Interviewer: The target is a transposase IS4-like domain-containing protein from Enterobacterales.

Target sequence: MRCPDYTSVSKRAKSVNVSFKTFTRGEIAHLVIDSTGLKVFGEGEWKVKKHGKERRRIWRKLHLAVDSNTHEIICADLSLNNVTDSEAFPGLIRQTHRKIRAASADGAYDTRLCHDELRRKKISALIPPRKGAGYWPGEYADRNRAVANQRMTGSNARWKWTTDYNRRSIAETAMYRVKQLFGGSLTLRDYDGQVAEAMALVRALNKMTKAGMPESVRIA

Starting minibinder: MSLEEELREIRKKVLKKFLEKNPNLSPNAPSFVRKIRSDFLEDFADAFEAVAARYIKDGYDPEEIFRAFKKELSRVLKVLLKRAREKSRR

Structure prediction before any mutation:
Amino acid sequence: MRCPDYTSVSKRAKSVNVSFKTFTRGEIAHLVIDSTGLKVFGEGEWKVKKHGKERRRIWRKLHLAVDSNTHEIICADLSLNNVTDSEAFPGLIRQTHRKIRAASADGAYDTRLCHDELRRKKISALIPPRKGAGYWPGEYADRNRAVANQRMTGSNARWKWTTDYNRRSIAETAMYRVKQLFGGSLTLRDYDGQVAEAMALVRALNKMTKAGMPESVRIA
Amino acid sequence: MSLEEELREIRKKVLKKFLEKNPNLSPNAPSFVRKIRSDFLEDFADAFEAVAARYIKDGYDPEEIFRAFKKELSRVLKVLLKRAREKSRR
């Protein structure tokens, strides 16, 4: 029996209720998506055992979407470490209802799930195919052209040049700055506390970004 | 007054306001984390903006400013979780 419509309604309702307040407004020309690992304070101090028992640091993933021009964090979500970047992406991008012209990410996001979500939102996908990528039947013409470029030239270099993917170097600077300021760890030990801590840090980073912007650019 | 002292003072003010708005806050209710996220954290981040703007204008290192905020945030979240744990034991 099929219940795809129920799933779609549930996701749409959650997307409407998840709003990430931002200080900029209007269309986003280029969004950069990535994730960063955060250590839980005190959990990784020493749990590694030489005999292969409990050898884990407790990690969380902070998923981020950053406006490459303003450096504002547009979307942020925390997950357990076993949630893939691709699995987290639809919920992340649905936090905003702003129109987005293009979104870039690394090859971890080269999945049908991510491309389908970007197509539904009419966002131009700037995601390099993974090494050895195959063609996808269906509505993936832009991605399949990137695969053709990869196969013809042996790398993604030509695709990156022709799509202006190097614009990502500026976006990577914005994302890198966010990761540096975030600092790589969370202090609280319960998950709900970690989520609250992460979201507060995201808001504080955006406040600093706003405070550091020239007055003429702050209110778009 | 130092950056840390200023952040501590705004944390105290915002925490007091939060508790006054939520006098019957149950630590076990699903609403607990939601109210922290919606009421306390937003107000604390908003109060932080004015302090951050002044220190940035004065040439302070943004990483130092953010690290101080992160420290005060961690302290207040620990207090809220400790208070919730104590209330649930009663």

Designer: All structures and outcomes here are computed predictions, with nothing measured in a lab.

Interviewer: The first trial is A45S, in the binder's helix 2, where alanine rests against target R203. Does this variant lose affinity?

Designer: No, predicted affinity is about the same, so the starting design remains the parent sequence. Serine lies against target K207 instead, and is probably small enough to fit.

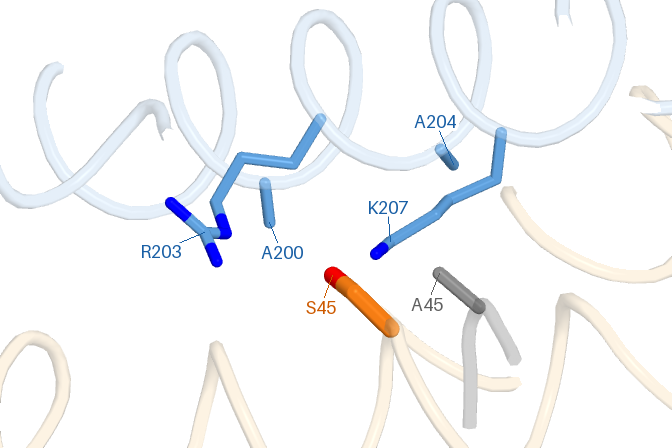
A45S beside target R203 and K207, with the old side chain gray, the new one orange and target residues blue. Dashes in these pictures mark polar contacts in a single prediction; the text follows the consensus of the predictions, so the two can differ.

Interviewer: Binder I56 grazes target M208 and A211, while F69, in helix 3, sits against target L201 and A204. Does I56T with F69Q impair binding?

Designer: Yes, predicted binding is severely impaired, and no reliable pose emerges. Making hydrophobic positions polar plausibly undermines the interface, though neither swap can be blamed alone.

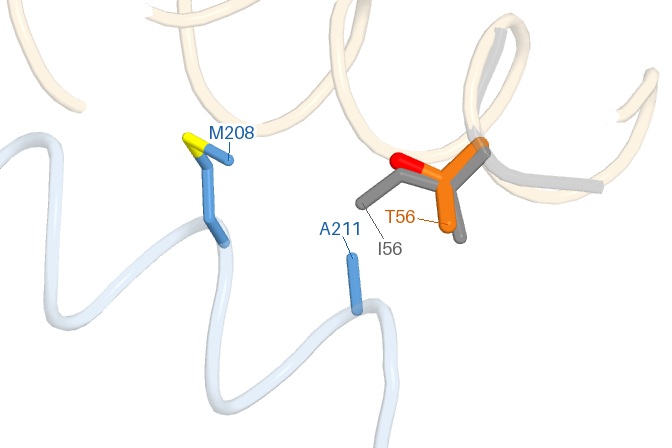
I56T laid onto the earlier design's pose, near target M208 and A211.

Interviewer: Binder L77 touches target L188 and E197. Is L77R beneficial, detrimental or neutral?

Designer: Detrimental, in the prediction. Arginine still meets target L188 but also lies against target R189, where the like charges probably repel.

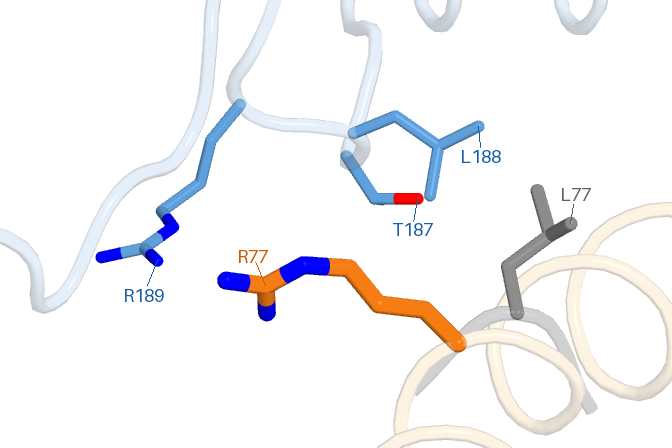
L77R near target L188 and R189, with the old binder laid onto the new pose.

Interviewer: Back to binder A45, beside target R203. Verdict on A45R?

Designer: Strongly detrimental to predicted binding. The arginine sits near positive target R203, the pose shifts, and binder D46 loses its salt bridge to target K207. Both bulk and charge may contribute.

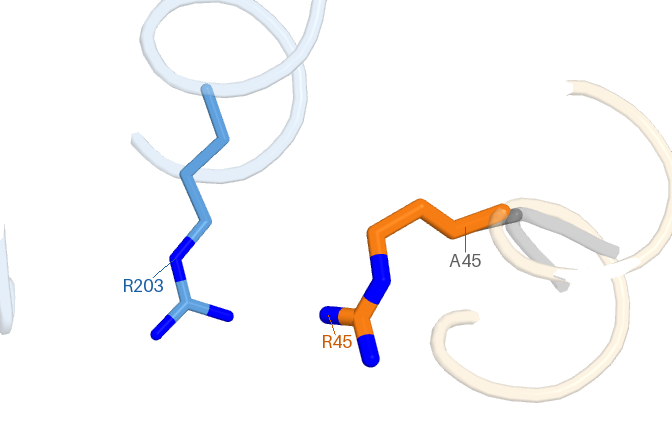
A45R near target R203, with the old binder laid onto the new pose.

Interviewer: Binder K78 leans on target L188. Does the K78R variant lose affinity?

Designer: No, modelled affinity is preserved, and the parent sequence stays. Arginine only brushes target T187 and L188, suggesting that close packing here matters little.

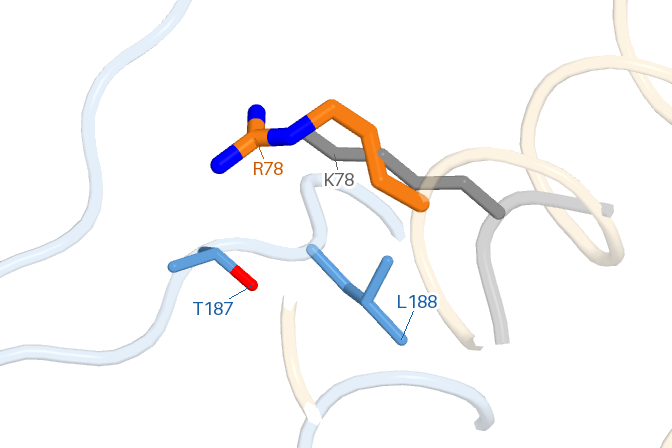
K78R beside target T187 and L188.

Interviewer: Binder E63 contacts target L181. Does E63S impair binding?

Designer: No, predicted binding is left intact, though the swap isn't kept. Serine hardly reaches that leucine, so the glutamate's contact probably contributes little.

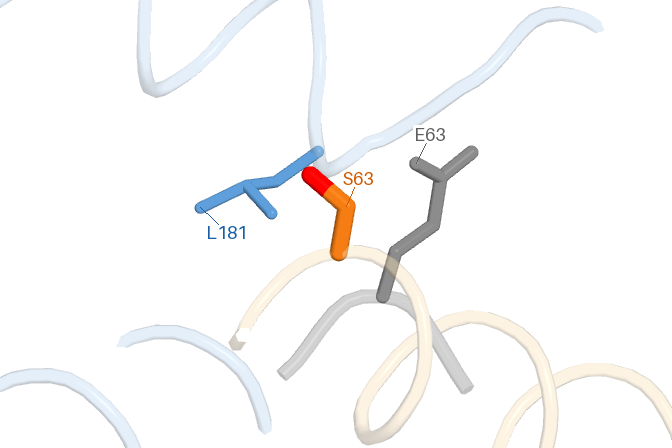
E63S beside target L181.

Interviewer: Binder F48 nestles against target A204 and M208. Which label fits F48M?

Designer: Detrimental, as computed. Methionine holds target M208 but loses A204. The broad, rigid ring likely fills this hydrophobic patch better than a flexible chain.

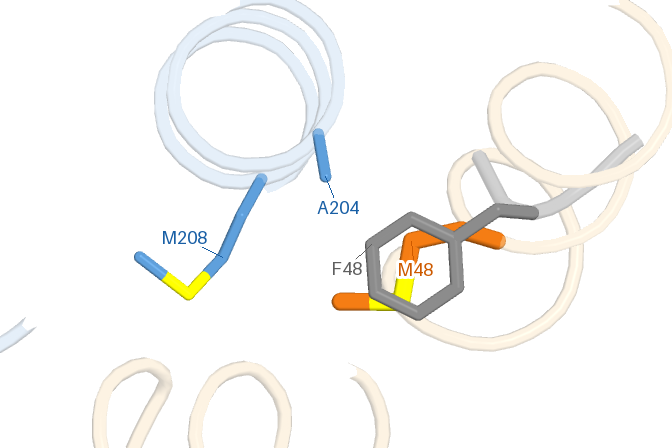
F48M beside target A204 and M208.

Interviewer: Binder A53 just skims target A211, as I56 does target M208 and A211. Verdict on A53K with I56W?

Designer: Beneficial in the prediction, and both enter the parent sequence. Lysine settles against target A211, while tryptophan reaches the target loop at G212 and M213. Elsewhere, binder R37 gains a backbone hydrogen bond with target R203. The larger side chains probably cover more surface, but their contributions can't be separated.

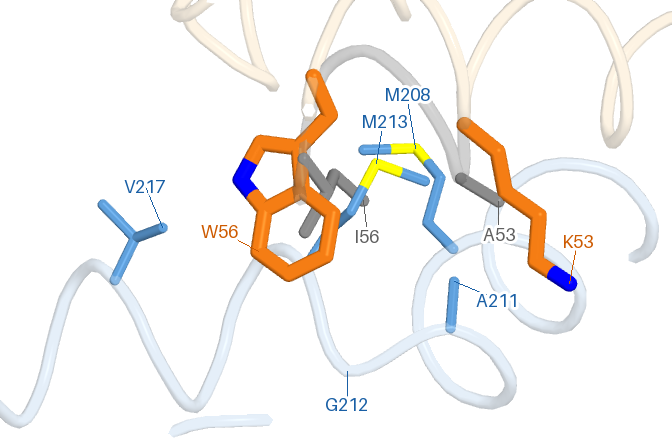
I56W and A53K near target A211, G212 and M213.

Interviewer: Binder A45 now touches target R203 and K207. Does the A45D variant lose affinity?

Designer: Yes, predicted affinity falls. Aspartate keeps target K207 but loses R203 and forms no salt bridge, and binder R37 loses its new hydrogen bond. With serine tolerated and either charge disfavored, this position seems to need something small and neutral.

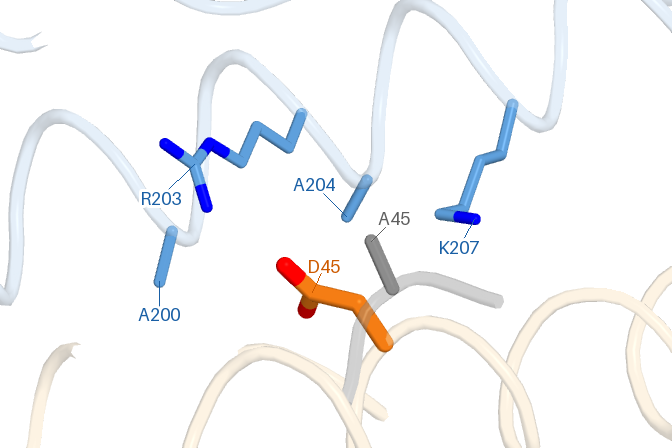
A45D beside target R203, A204 and K207.

Interviewer: Binder F69 lies against target L201 and A204. Does F69I impair binding?

Designer: Yes, modelled binding drops sharply. Isoleucine loses target L201 and only grazes A204 and M208. Hydrophobicity alone seems insufficient without the ring's reach, which also fits the earlier trial containing F69Q.

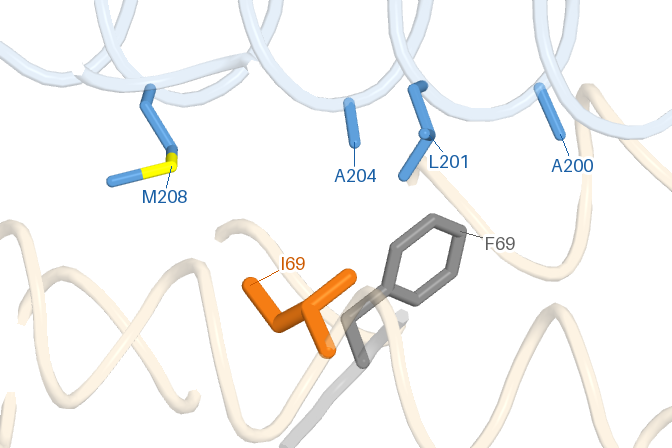
F69I near target L201, A204 and M208.

Interviewer: Binder L77 now meets target L188, A196 and E197. Choose a label for L77F.

Designer: Detrimental, by prediction. The ring keeps those partners, but hydrogen bonds disappear between binder S74 and target T187, and between binder R37 and target R203. Its bulk may nudge the helices out of position.

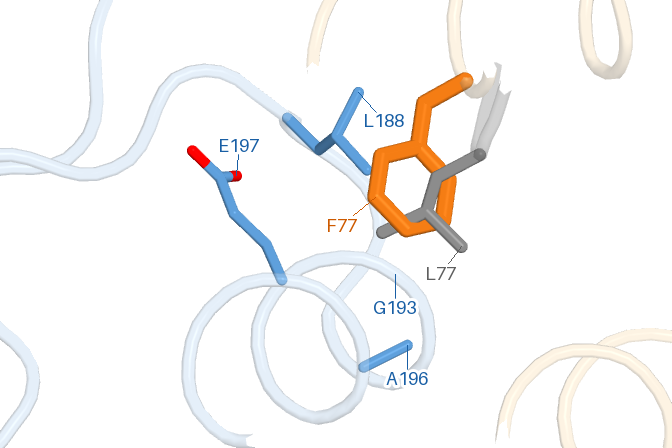
L77F among target L188, A196 and E197.

Interviewer: Binder L81, a turn further along helix 3, touches target G193. Verdict on L81F?

Designer: Beneficial for predicted binding, so it joins the parent sequence. Phenylalanine spreads across target D192, G193 and A196. Glycine and alanine likely leave a shallow surface with room for a flat ring.

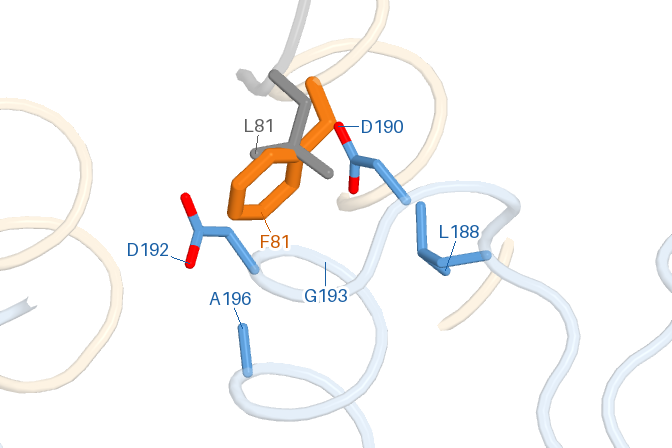
L81F beside target D192, G193 and A196.

Interviewer: Binder A50, in helix 2, has no lasting contact with the target. Does the A50K variant lose affinity?

Designer: No, computed affinity holds, and the parent sequence is unchanged. Lysine finds no stable partner either, which probably explains the tolerance.

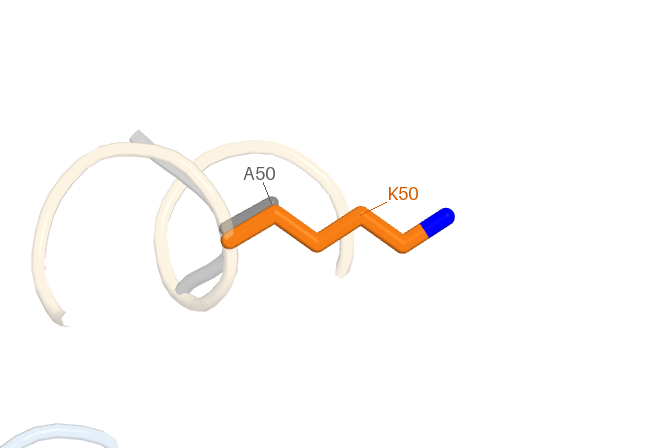
A50K, with no target residue close enough to draw.

Interviewer: Binder R34 touches target V16, and binder L77 still meets target L188, A196 and E197. Does R34Q with L77I impair binding?

Designer: Yes, binding is predicted to weaken. Glutamine lets go of the target, while isoleucine keeps leucine's partners. Binder R37 also loses its salt bridge to target D192 and its hydrogen bond with target R203. Either the shorter glutamine or isoleucine's different branching could be responsible.

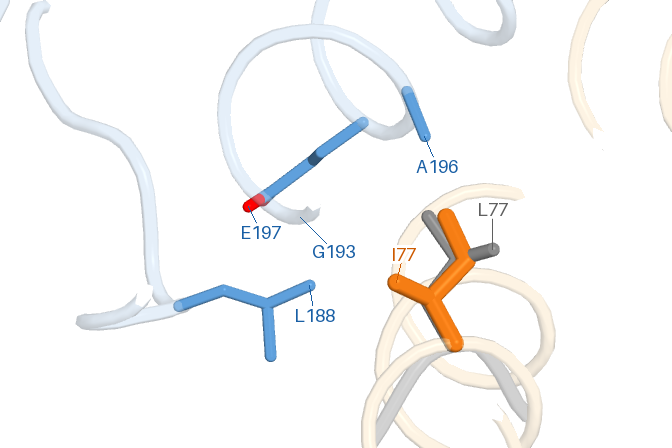
L77I among target L188, A196 and E197.

Interviewer: Besides those bonds, binder R37 touches target V195 and A196. Binder S74 hydrogen-bonds to target T187. How would you label R37I with S74V?

Designer: Neutral in the prediction, so neither is kept. Isoleucine lies against target V16, V195, A196 and M199, valine meets target T187 and L188, and binder D46 gains a salt bridge to target K21. These contacts may offset the lost polar bonds.

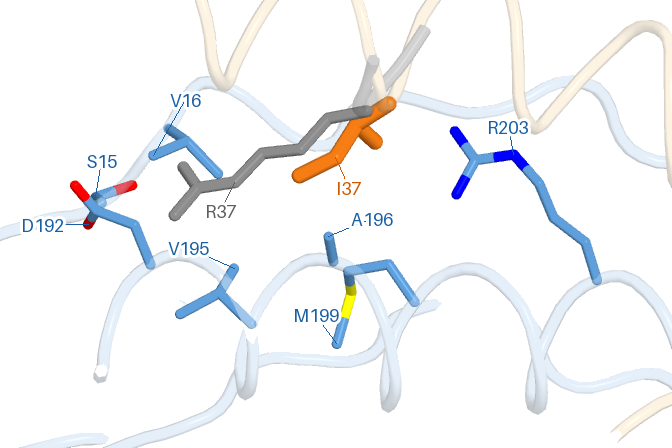
R37I near target V16, V195, A196 and M199.

Interviewer: And the verdict on S74V alone, replacing the serine bonded to target T187?

Designer: Neutral for predicted binding, leaving the parent sequence as it is. Valine rests on target T187 and L188, while binder K78 loses its hold on both. The hydrogen bond appears replaceable by packing.

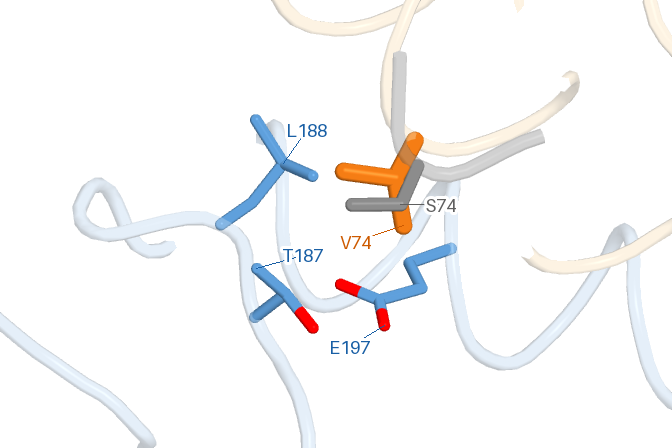
S74V beside target T187, L188 and E197.

Interviewer: Which design comes out best overall?

Designer: The one carrying A53K, I56W and L81F. It is predicted to bind better than the start, with a confidently modelled interface.

Final sequence: MSLEEELREIRKKVLKKFLEKNPNLSPNAPSFVRKIRSDFLEDFADAFEAVAKRYWKDGYDPEEIFRAFKKELSRVLKVLFKRAREKSRR

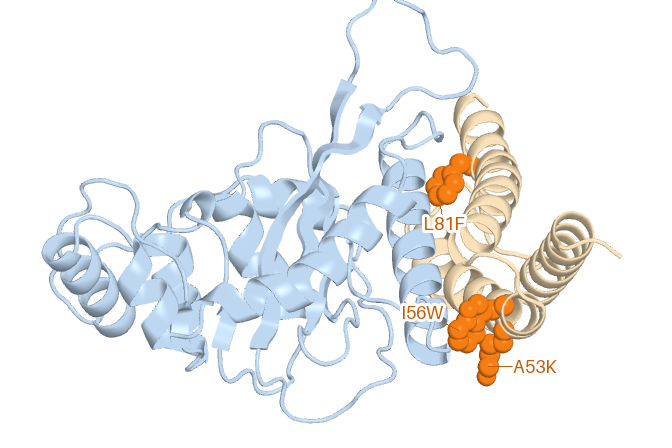
The final complex, with the target pale blue, the binder pale orange and the side chains changed by A53K, I56W and L81F as orange spheres.

Interviewer: What does this target want from a binder?

Designer: The predictions favor a hydrophobic center on helices 2 and 3, where binder F48, F66, F69 and L73 cover the target helix around A200, L201, A204 and M208. Phenylalanine is preferred over the alternatives tried at 48 and especially 69, while the case for 66 and 73 rests on contacts alone. Binder position 77 does best with leucine, and 45 with a small, uncharged side chain. Nearby, binder D46 and E49 form salt bridges with target K207, and E49 also with target K210, though no swap tests them.

The predicted gains come from larger side chains at the binder's edges: phenylalanine at 81, and lysine at 53 together with tryptophan at 56. Positions 50, 63, 74 and 78 tolerate the swaps tried, as does 37 alongside S74V. The predictions argue against removing the central rings, putting arginine or a ring at 77, or placing either charge at 45, even one that looks complementary to the target.